# Substitutions in a nanobody against glutaredoxin

The target was glutaredoxin from Thermoproteota: MSEEEYAELFTPEVESALQDALKDMKGPVEAYVFIDSSDRNCNYCEVTRKFLDFVSKAAPKDESGSSLLKVHVVDRAKESDKALFSEFNVSRVPTVAFYKGYIRWTGAPLGEEIRALVETIVRLSQGESGLSPETVNAIKEKLNGQVKVEVVVTPSCPYCPYAALLSHMVAYEACKAGKCNIISDVVEAYENQDIAEKYQVMSVPTLAVNESVEFIGVPNEENFIDTLVQKQK

The starting nanobody, numbered sequentially along its chain: QVQLVESGGGLVQAGGSLRLSCVVSGSTLGAIFMGWYRQAPGKQRELVAAIILGMFTFYVDSVKGRFTISKDNAKKTVYLQMNSLKPEDTADYFCNLKIFGLSPRNVWGQGTQVTVSS

The predicted pose of the binder on its target:
């Protein structure tokens, strides 16, 4: 995608809308965009990188004039970057990750997922998940085992962002409690068809907890937490 | 492959109302902007109203409180309800769709004429 094509799409009005969506950011947020520039089959690597750069441009700036959304491009084609793939436990590209990969999109967070991406960034920046006190207490007291949540989504799914955000905010609270024992992985089904086939996904969102499909559709917060407590390892 | 067809324009007396429709054929996946521009003779094209990132509505000041943009996802249609029309609203009205993704597109309709008589 050329710079001219971006300018035609990301007009001042679109940029202003992103700025307004991000205006309530308080602290810096670190985003890691995992790509492989040598992989001709990574169709979404470049567009994902460009989108995160645009979001960063629209974010508020710190006192030094740098964006509060700190975007780190991690390229598997660069030897110096390969260690971060291991550290974040990322094997698929593109991947957009926060909190050392405990909060991530596997595949491009485009289409309807843009809403969840922006809201996640704002909540991480504010230090507030928006989860109920009961949920936060359950994460602290009852979720001491390991949990991996895979939220299978598509870009066209209007309800998928709610499941993504719920899952991400649960993982965020676990990290705030000093545990980071919950991985929240939002998986784009068309880019990752083998995962969609593994879980026999027929509709989205579909949520797997520790490799067991537990929800089809957006779970309510209480049922989601109860299931994580039951399925934790 | 993505096409926009506007309708609903016409001649209306000042104070009247019109509803413009923009039907999208093809995929709206990745749409970051759905909006209406207008261009009066001898003037530059201006953005009138838009739905941006699915989160924000924009209106130019001269139409606030009079115009309402909306969409119907099932019908793939964007509407502009124009109330309390004034002669200065006379223009060609164009639907615009901006799509970001693998196949980025900035798509325009052919326009529909609105004429507001005094």
């Amino acid at each position: 995608m050329s710079e001219e094509e971006y300018a035609e799409l990301f007009t001042p009005e679109v940029e202003s809308a992103l700025q307004d969506a991000l205006k309530d950011m308080k602290g810096p947020v670190e985003a890691y965009v995992f790509i492989d520039s040598s992989d001709r089959n990574c169709n979404y690597c470049e567009v994902t990188r460009k989108f995160l750069d645009f979001v960063s441009k629209a974010a508020p700036k710190d006192e030094s004039g740098s964006s509060l959304l700190k975007v780190h491009v991690v390229d598997r084609a660069k030897e110096s970057d390969k260690a971060l793939f291991s550290e974040f436990n990322v094997s698929r590209v593109p991947t957009v990750a926060f909190y050392k990969g405990y909060i991530r999109w596997t595949g491009a967070p485009l289409g309807e997922e843009i809403r969840a991406l922006v809201e996640t960034i704002v909540r991480l920046s504010q230090g507030e998940s928006g989860l109920s006190p009961e949920t936060v207490n359950a994460i602290k007291e009852k979720l001491n085992g390991q949990v991996k949540v895979e939220v299978v989504v598509t870009p066209s799914c209007p309800y998928c962002p709610y499941a993504a955000l719920l899952s991400h905010m649960v993982a965020y609270e676990a990290c705030k409690a000093g545990k980071c024992n919950i991985i929240s992985d939002v998986v784009e089904a068309y880019e990752n068809q083998d995962i969609a086939e593994k879980y026999q996904v027929m509709s989205v969102p579909t949520l797997a907890v520790n490799e067991s499909v537990e929800f089809i559709g957006v779970p309510n917060e209480e049922n989601f937490i109860d299931t994580l407590v039951q399925k934790q390892k | 492959q993505v096409q926009l067809v506007e309708s609903g324009g016409g001649l209306v007396q000042a104070g009247g109302s019109l509803r413009l429709s923009c039907v999208v054929s093809g995929s709206t996946l990745g749409a970051i902007f759905m909006g209406w521009y207008r261009q009066a003779p001898g003037k530059q094209r201006e953005l009138v109203a838009a739905i941006i990132l699915g989160m924000f509505t924009f209106y130019v000041d001269s139409v606030k409180g009079r115009f309402t943009i909306s969409k119907d996802n099932a019908k793939k249609t964007v509407y502009l309800q124009m109330n309390s029309l004034k002669p200065e609203d006379t223009a060609d009205y164009f639907c615009n769709l901006k799509i970001f993704g693998l196949s980025p597109r900035n798509v325009w309709g052919q326009g529909t004429q609105v004429t507001v008589s005094s």

All structures and effects on binding here are computed estimates, and none was measured.

## Ile99→Glu/Gly101→Ser/Asn106→Glu

This candidate gave a large loss in predicted affinity. The three original CDR3 residues only grazed the target, Ile99 at Leu9, Gly101 at Met1 and Val47, and Asn106 at Glu8 and Leu9. The mutant could not be placed reliably. Adding negative charge near target Glu8 may have contributed. The starting design remained the incumbent.

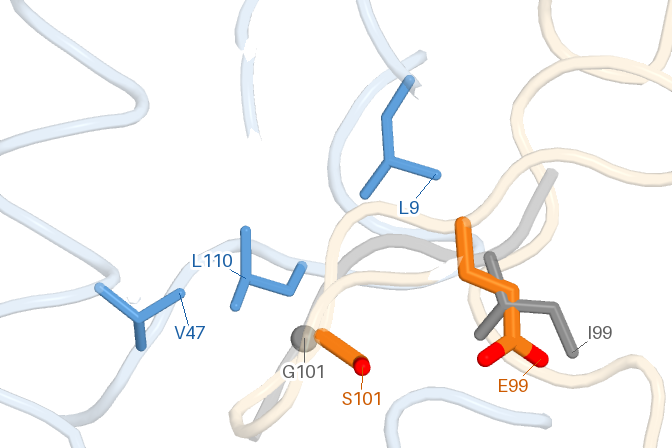
Gly101→Ser and Ile99→Glu on the earlier pose, with old side chains gray, new ones orange, and target Leu9, Val47 and Leu110 blue. Throughout, dashed lines are the polar contacts of just the one model drawn; the description keeps to bonds found in a majority of the models.

## Leu29→Pro/Leu53→Phe/Phe100→Val/Arg105→Lys

These substitutions were predicted to make the binder more potent, and the candidate became the incumbent. In CDR2, Leu53 had rested against target Leu18, whereas Phe53 also reached Val14, Ala17, Phe51 and Ile114, suggesting that the ring filled a hydrophobic pocket better. In CDR3, Val100 kept target Leu9, Phe10 and Val47, gave up Met1, Tyr6 and Phe51, and added Leu110.

Positions 29 and 105 kept their partners. Elsewhere, binder Lys98 gained a hydrogen bond to the target's Glu8 backbone, and binder Phe58 met Glu13. No substitution could be credited individually.

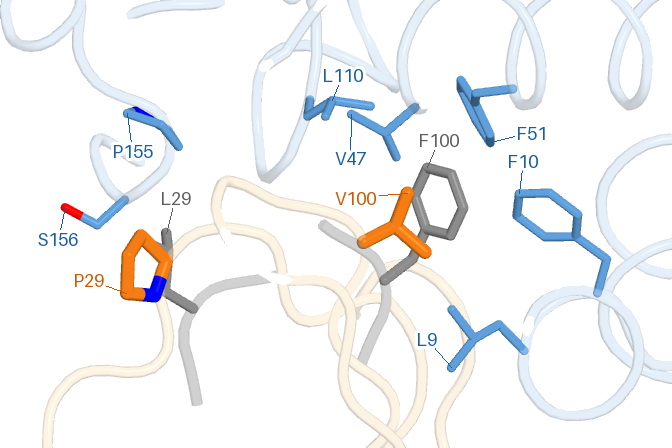
Phe100→Val and Leu29→Pro with target Leu9, Phe10, Val47, Leu110 and Pro155.

## Pro104→Val

The mutant was expected to bind about as avidly as the incumbent, which stayed. Pro104 in CDR3 had contacted target Met1 and Val47, while valine kept only Met1, in a different pose. Either small nonpolar residue seemed acceptable here.

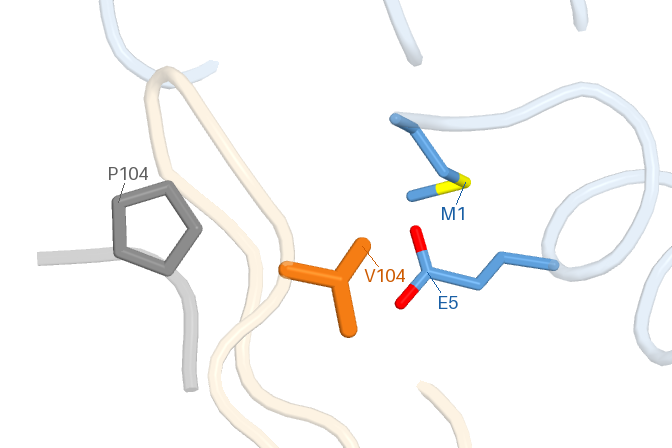
Pro104→Val in the new pose, beside target Met1 and Glu5.

## Ile32→Trp/Phe58→Lys/Asn106→Met

With these substitutions, the modelled binder appeared to bind far less tightly and was set aside. Binder Ile32 had lain against target Phe10, Phe58 against Glu13, and Asn106 had hydrogen-bonded to Glu8. No dependable pose emerged afterward. Crowding by tryptophan in CDR1 or loss of the hydrogen bond could have been responsible.

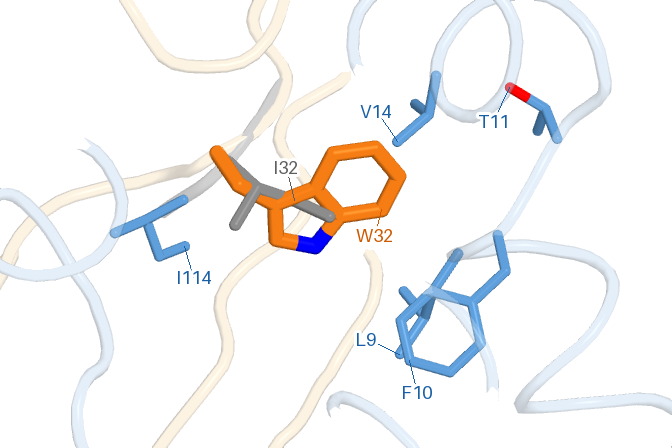
Ile32→Trp on the earlier pose, with target Leu9, Phe10 and Val14.

## Ile52→Pro/Phe53→Trp/Gly101→Leu/Lys105→Pro

The prediction was that this set greatly weakened binding, so the incumbent stood. Binder Ile52 had contacted target Glu13, Val14 and Ala17, beside the pocket holding Phe53, while Gly101 and Lys105 made only glancing contacts. The mutant's placement was uncertain. The prolines may have distorted their loops, or tryptophan may have overfilled the pocket.

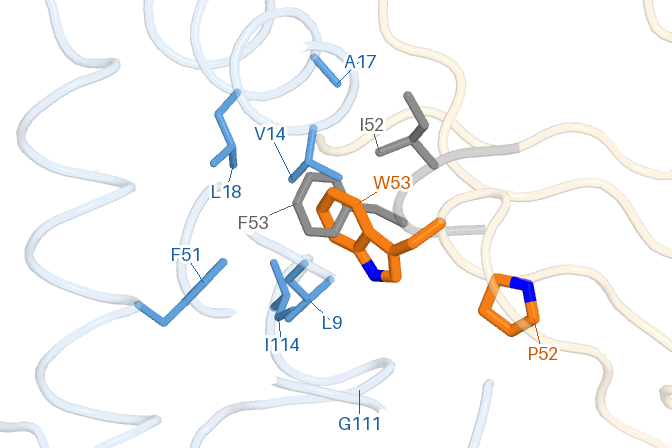
Phe53→Trp and Ile52→Pro with target Val14, Ala17, Leu18, Phe51 and Ile114.

## Ile32→Val/Ile52→Leu/Lys98→Arg

This candidate gave rough parity in predicted affinity and was not adopted. In an altered pose, binder position 32 moved from target Phe10 to Leu9, and position 52 kept Val14 but traded Glu13 and Ala17 for Thr11. Arg98 formed a salt bridge with target Glu8 in place of lysine's backbone hydrogen bond and its contacts with Leu9 and Thr11. Gains and losses plausibly cancelled.

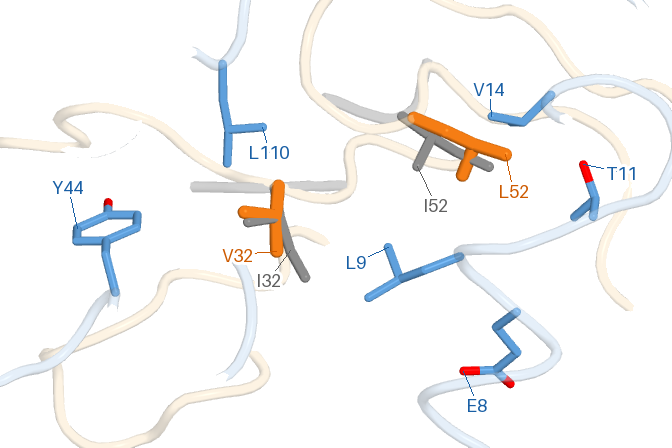
Ile52→Leu and Ile32→Val in the new pose, with target Leu9, Thr11 and Val14.

## Lys98→Ser

The mutant was expected to bind far less avidly than the incumbent and was dropped. Lys98 in CDR3 had lain along target Leu9 and Thr11 while bonding to the Glu8 backbone. With serine, no convincing complex was found. Its short, neutral side chain probably could not supply those contacts, and this lone substitution marked the position as important.

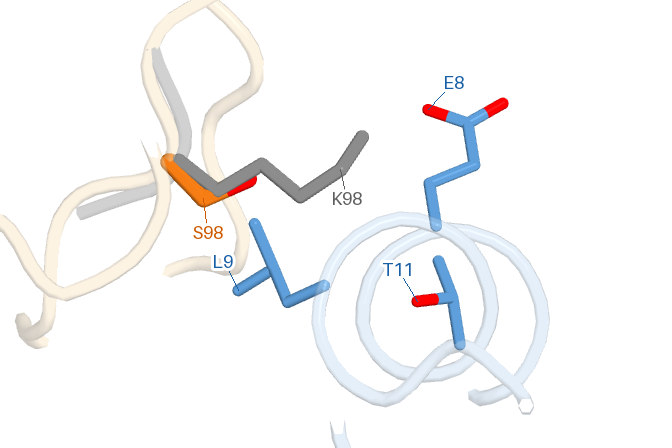
Lys98→Ser on the earlier pose, with target Glu8, Leu9 and Thr11.

## Gly30→Phe/Phe53→Tyr/Phe58→Asn

With this trio, computed binding appeared much looser, and the incumbent was retained. Gly30 in CDR1 had skimmed target Gly111 and Pro155, Phe53 had occupied the hydrophobic pocket, and Phe58 had met Glu13. The new contacts could not be established. Burying tyrosine's hydroxyl or replacing glycine with a bulky ring might each have been costly.

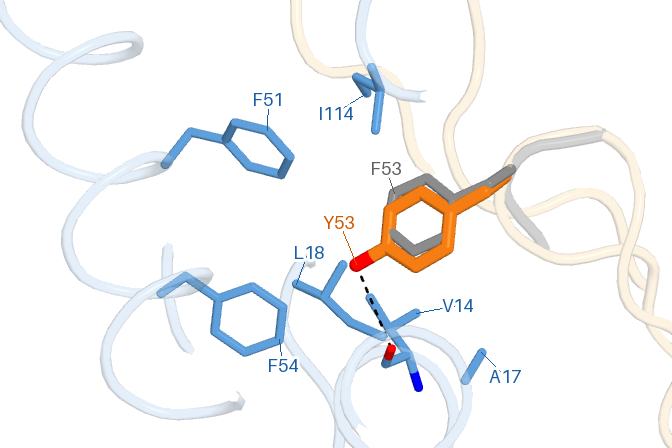
Phe53→Tyr among target Val14, Ala17, Leu18, Phe51 and Ile114.

## Phe56→Gln

The computed estimate was that this substitution weakened binding, and it was not kept. Phe56 in CDR2 had covered Ala17 and Ala21 on a target helix. Glutamine still touched Ala17 and hydrogen-bonded to its backbone, but lost Ala21. The new bond apparently did not repay the loss of a broad nonpolar face over the alanines.

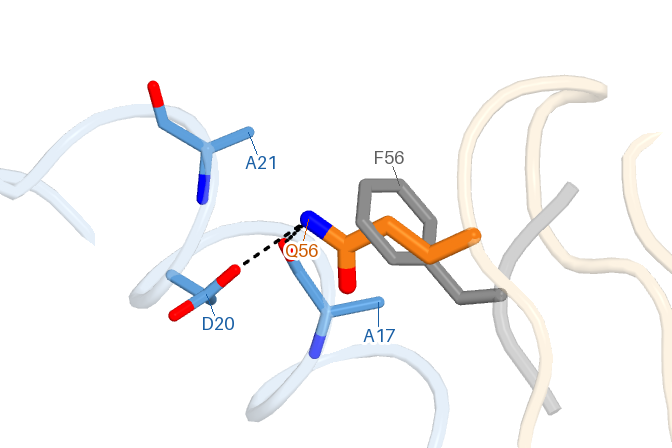
Phe56→Gln beside target Ala17, Asp20 and Ala21.

## Leu102→Thr

This substitution yielded about equal predicted affinity, leaving the incumbent in place. Leu102 in CDR3 had leaned on target Asn43 and Tyr44. Threonine lost Asn43 but kept Tyr44 and added a backbone hydrogen bond to it, suggesting that a large hydrophobic side chain was optional.

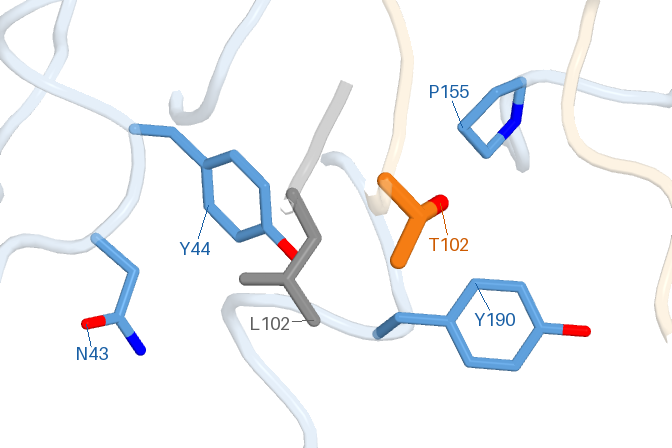
Leu102→Thr with target Asn43, Tyr44, Pro155 and Tyr190.

## Gly54→Asp/Phe58→Tyr/Pro104→Val

Together these were predicted to render the binder more potent, and all three were carried forward. Tyr58 preserved the contact with target Glu13, and Val104 kept Val47 but lost Met1. Gly54 had lacked a stable partner, whereas Asp54 sat near target Glu112, normally an unfavorable pairing of like charges.

These local contacts did not explain the gain. New ones elsewhere, binder Pro29 with target Ser156 and binder Leu102 with target Tyr190, may have helped.

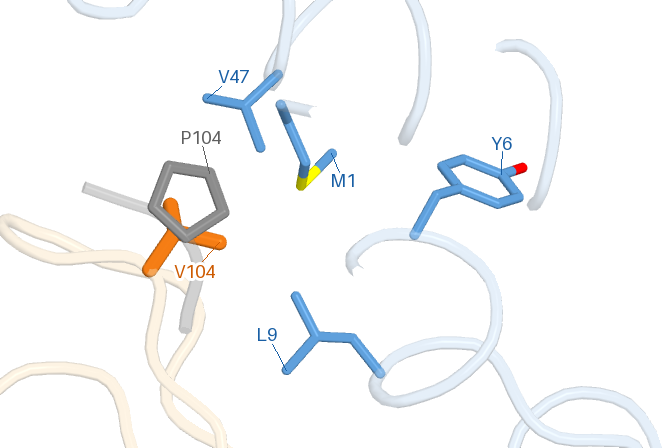
Pro104→Val with target Met1, Tyr6, Leu9 and Val47.

## Met55→Phe

This mutant was expected to bind more avidly than the incumbent and replaced it. Met55 in CDR2 had contacted target Arg115, and phenylalanine reached both Arg115 and Ala21. A flat ring can lie against arginine while covering nearby nonpolar surface. That apparently outweighed binder Phe56 losing Ala21 and binder Val104 losing Val47.

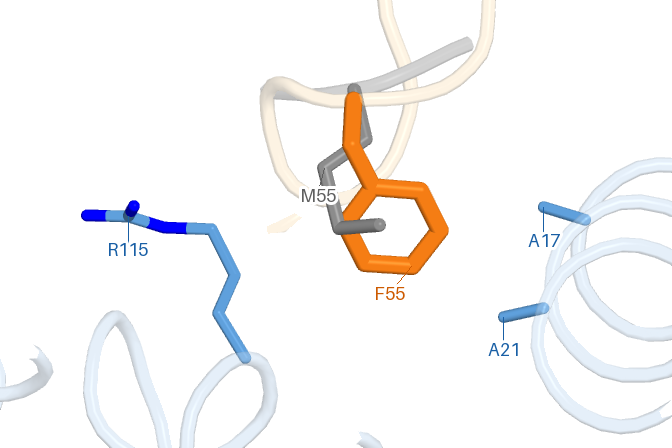
Met55→Phe with target Ala17, Ala21 and Arg115.

## Gly30→Asp/Phe53→Met/Tyr58→Phe

With these substitutions, the modelled binder appeared to hold far less tightly and was rejected. Binder Gly30 had brushed target Gly111, Pro155 and Ser156, Phe53 had filled its pocket, and Tyr58 had touched Glu13. The mutant had no trustworthy pose. Because Phe58 had served in earlier incumbents, the new charge at 30 or the missing ring at 53 seemed likelier causes.

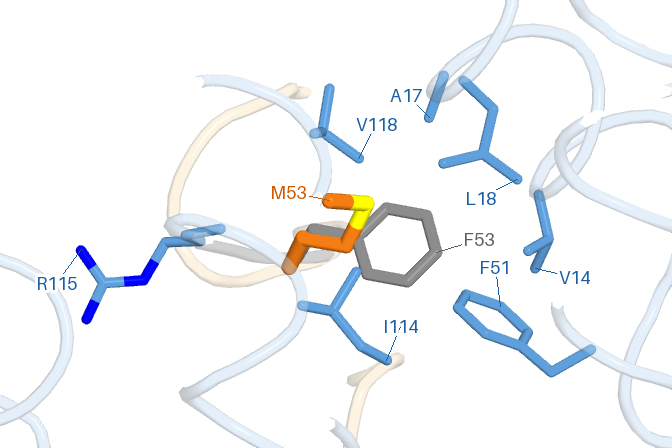
Phe53→Met on the earlier pose, with target Val14, Leu18, Phe51 and Ile114.

## Leu102→Pro

The prediction was that proline sharply weakened binding, so leucine stayed. In this incumbent, Leu102 made a backbone hydrogen bond to target Tyr44 and contacted Pro155 and Tyr190. Proline merely rested against Asn43 and Tyr44, and the main-chain hydrogen bond between binder Val100 and target Gly111 also disappeared. Since threonine had been tolerated earlier, proline's constrained backbone and missing amide hydrogen were the probable trouble.

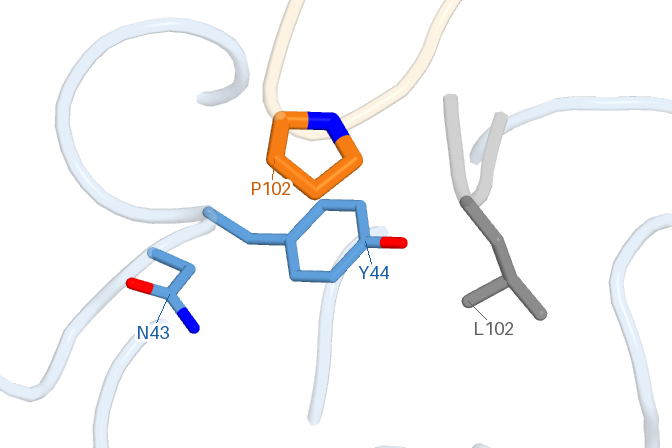
Leu102→Pro in the new pose, beside target Asn43 and Tyr44.

## Phe53→Leu/Phe55→Ala/Val104→Pro

This candidate brought a large drop in predicted affinity and was discarded. Leu53 retained target Ala17 and Leu18 but lost Val14, Phe51 and Ile114, while Ala55 held neither Ala21 nor Arg115. Pro104 kept target Met1 and exchanged Leu9 for Val47, and binder Leu102 lost its hydrogen bond to Tyr44. Removing both CDR2 rings probably cost more than scattered new contacts elsewhere restored.

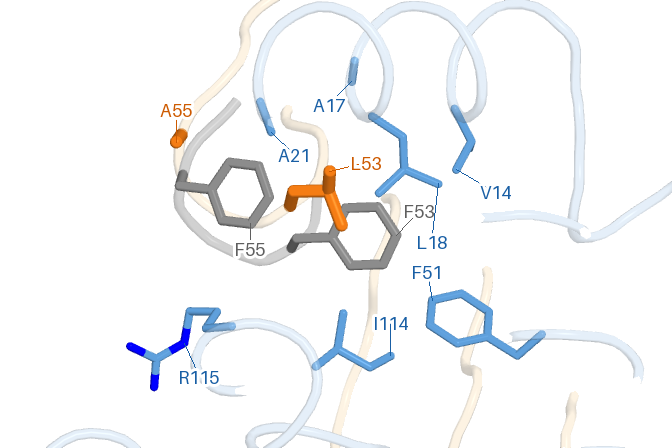
Phe53→Leu and Phe55→Ala with target Val14, Leu18, Ala21, Phe51, Ile114 and Arg115.

## The resulting design

The best design carried Leu29→Pro/Leu53→Phe/Gly54→Asp/Met55→Phe/Phe58→Tyr/Phe100→Val/Pro104→Val/Arg105→Lys. It was predicted to bind far better than the start, with a confidently modelled interface.

Its sequence: QVQLVESGGGLVQAGGSLRLSCVVSGSTPGAIFMGWYRQAPGKQRELVAAIIFDFFTYYVDSVKGRFTISKDNAKKTVYLQMNSLKPEDTADYFCNLKIVGLSVKNVWGQGTQVTVSS

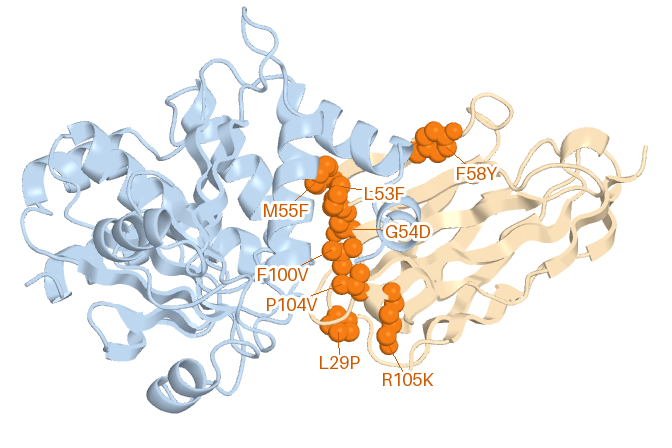
The whole final complex, with the target pale blue, the binder pale orange, and side chains differing from the start as orange spheres.

## What the predictions favored

In CDR2, the predictions favored broad nonpolar side chains along the target helix spanning Glu13 to Ala21. Single substitutions supported Phe55, against target Ala21 and Arg115, and Phe56, against Ala17. Phe53 filled the pocket lined by target Val14, Ala17, Leu18, Phe51 and Ile114, although it was never varied alone. Binder Ile52 and Tyr58 covered target Glu13.

In CDR3, they favored a long, positive side chain at 98 near target Glu8, and a residue at 102 compatible with backbone hydrogen bonding to Tyr44. The compact Val100 fitted against target Leu9, Phe10 and Leu110 while bonding to the Gly111 backbone. Position 104 accepted proline or valine.

The clearest things to avoid were serine at 98, proline at 102 and glutamine at 56. Every candidate that replaced Phe53, Gly30 or Gly101 also fared far worse in prediction, though always alongside other substitutions.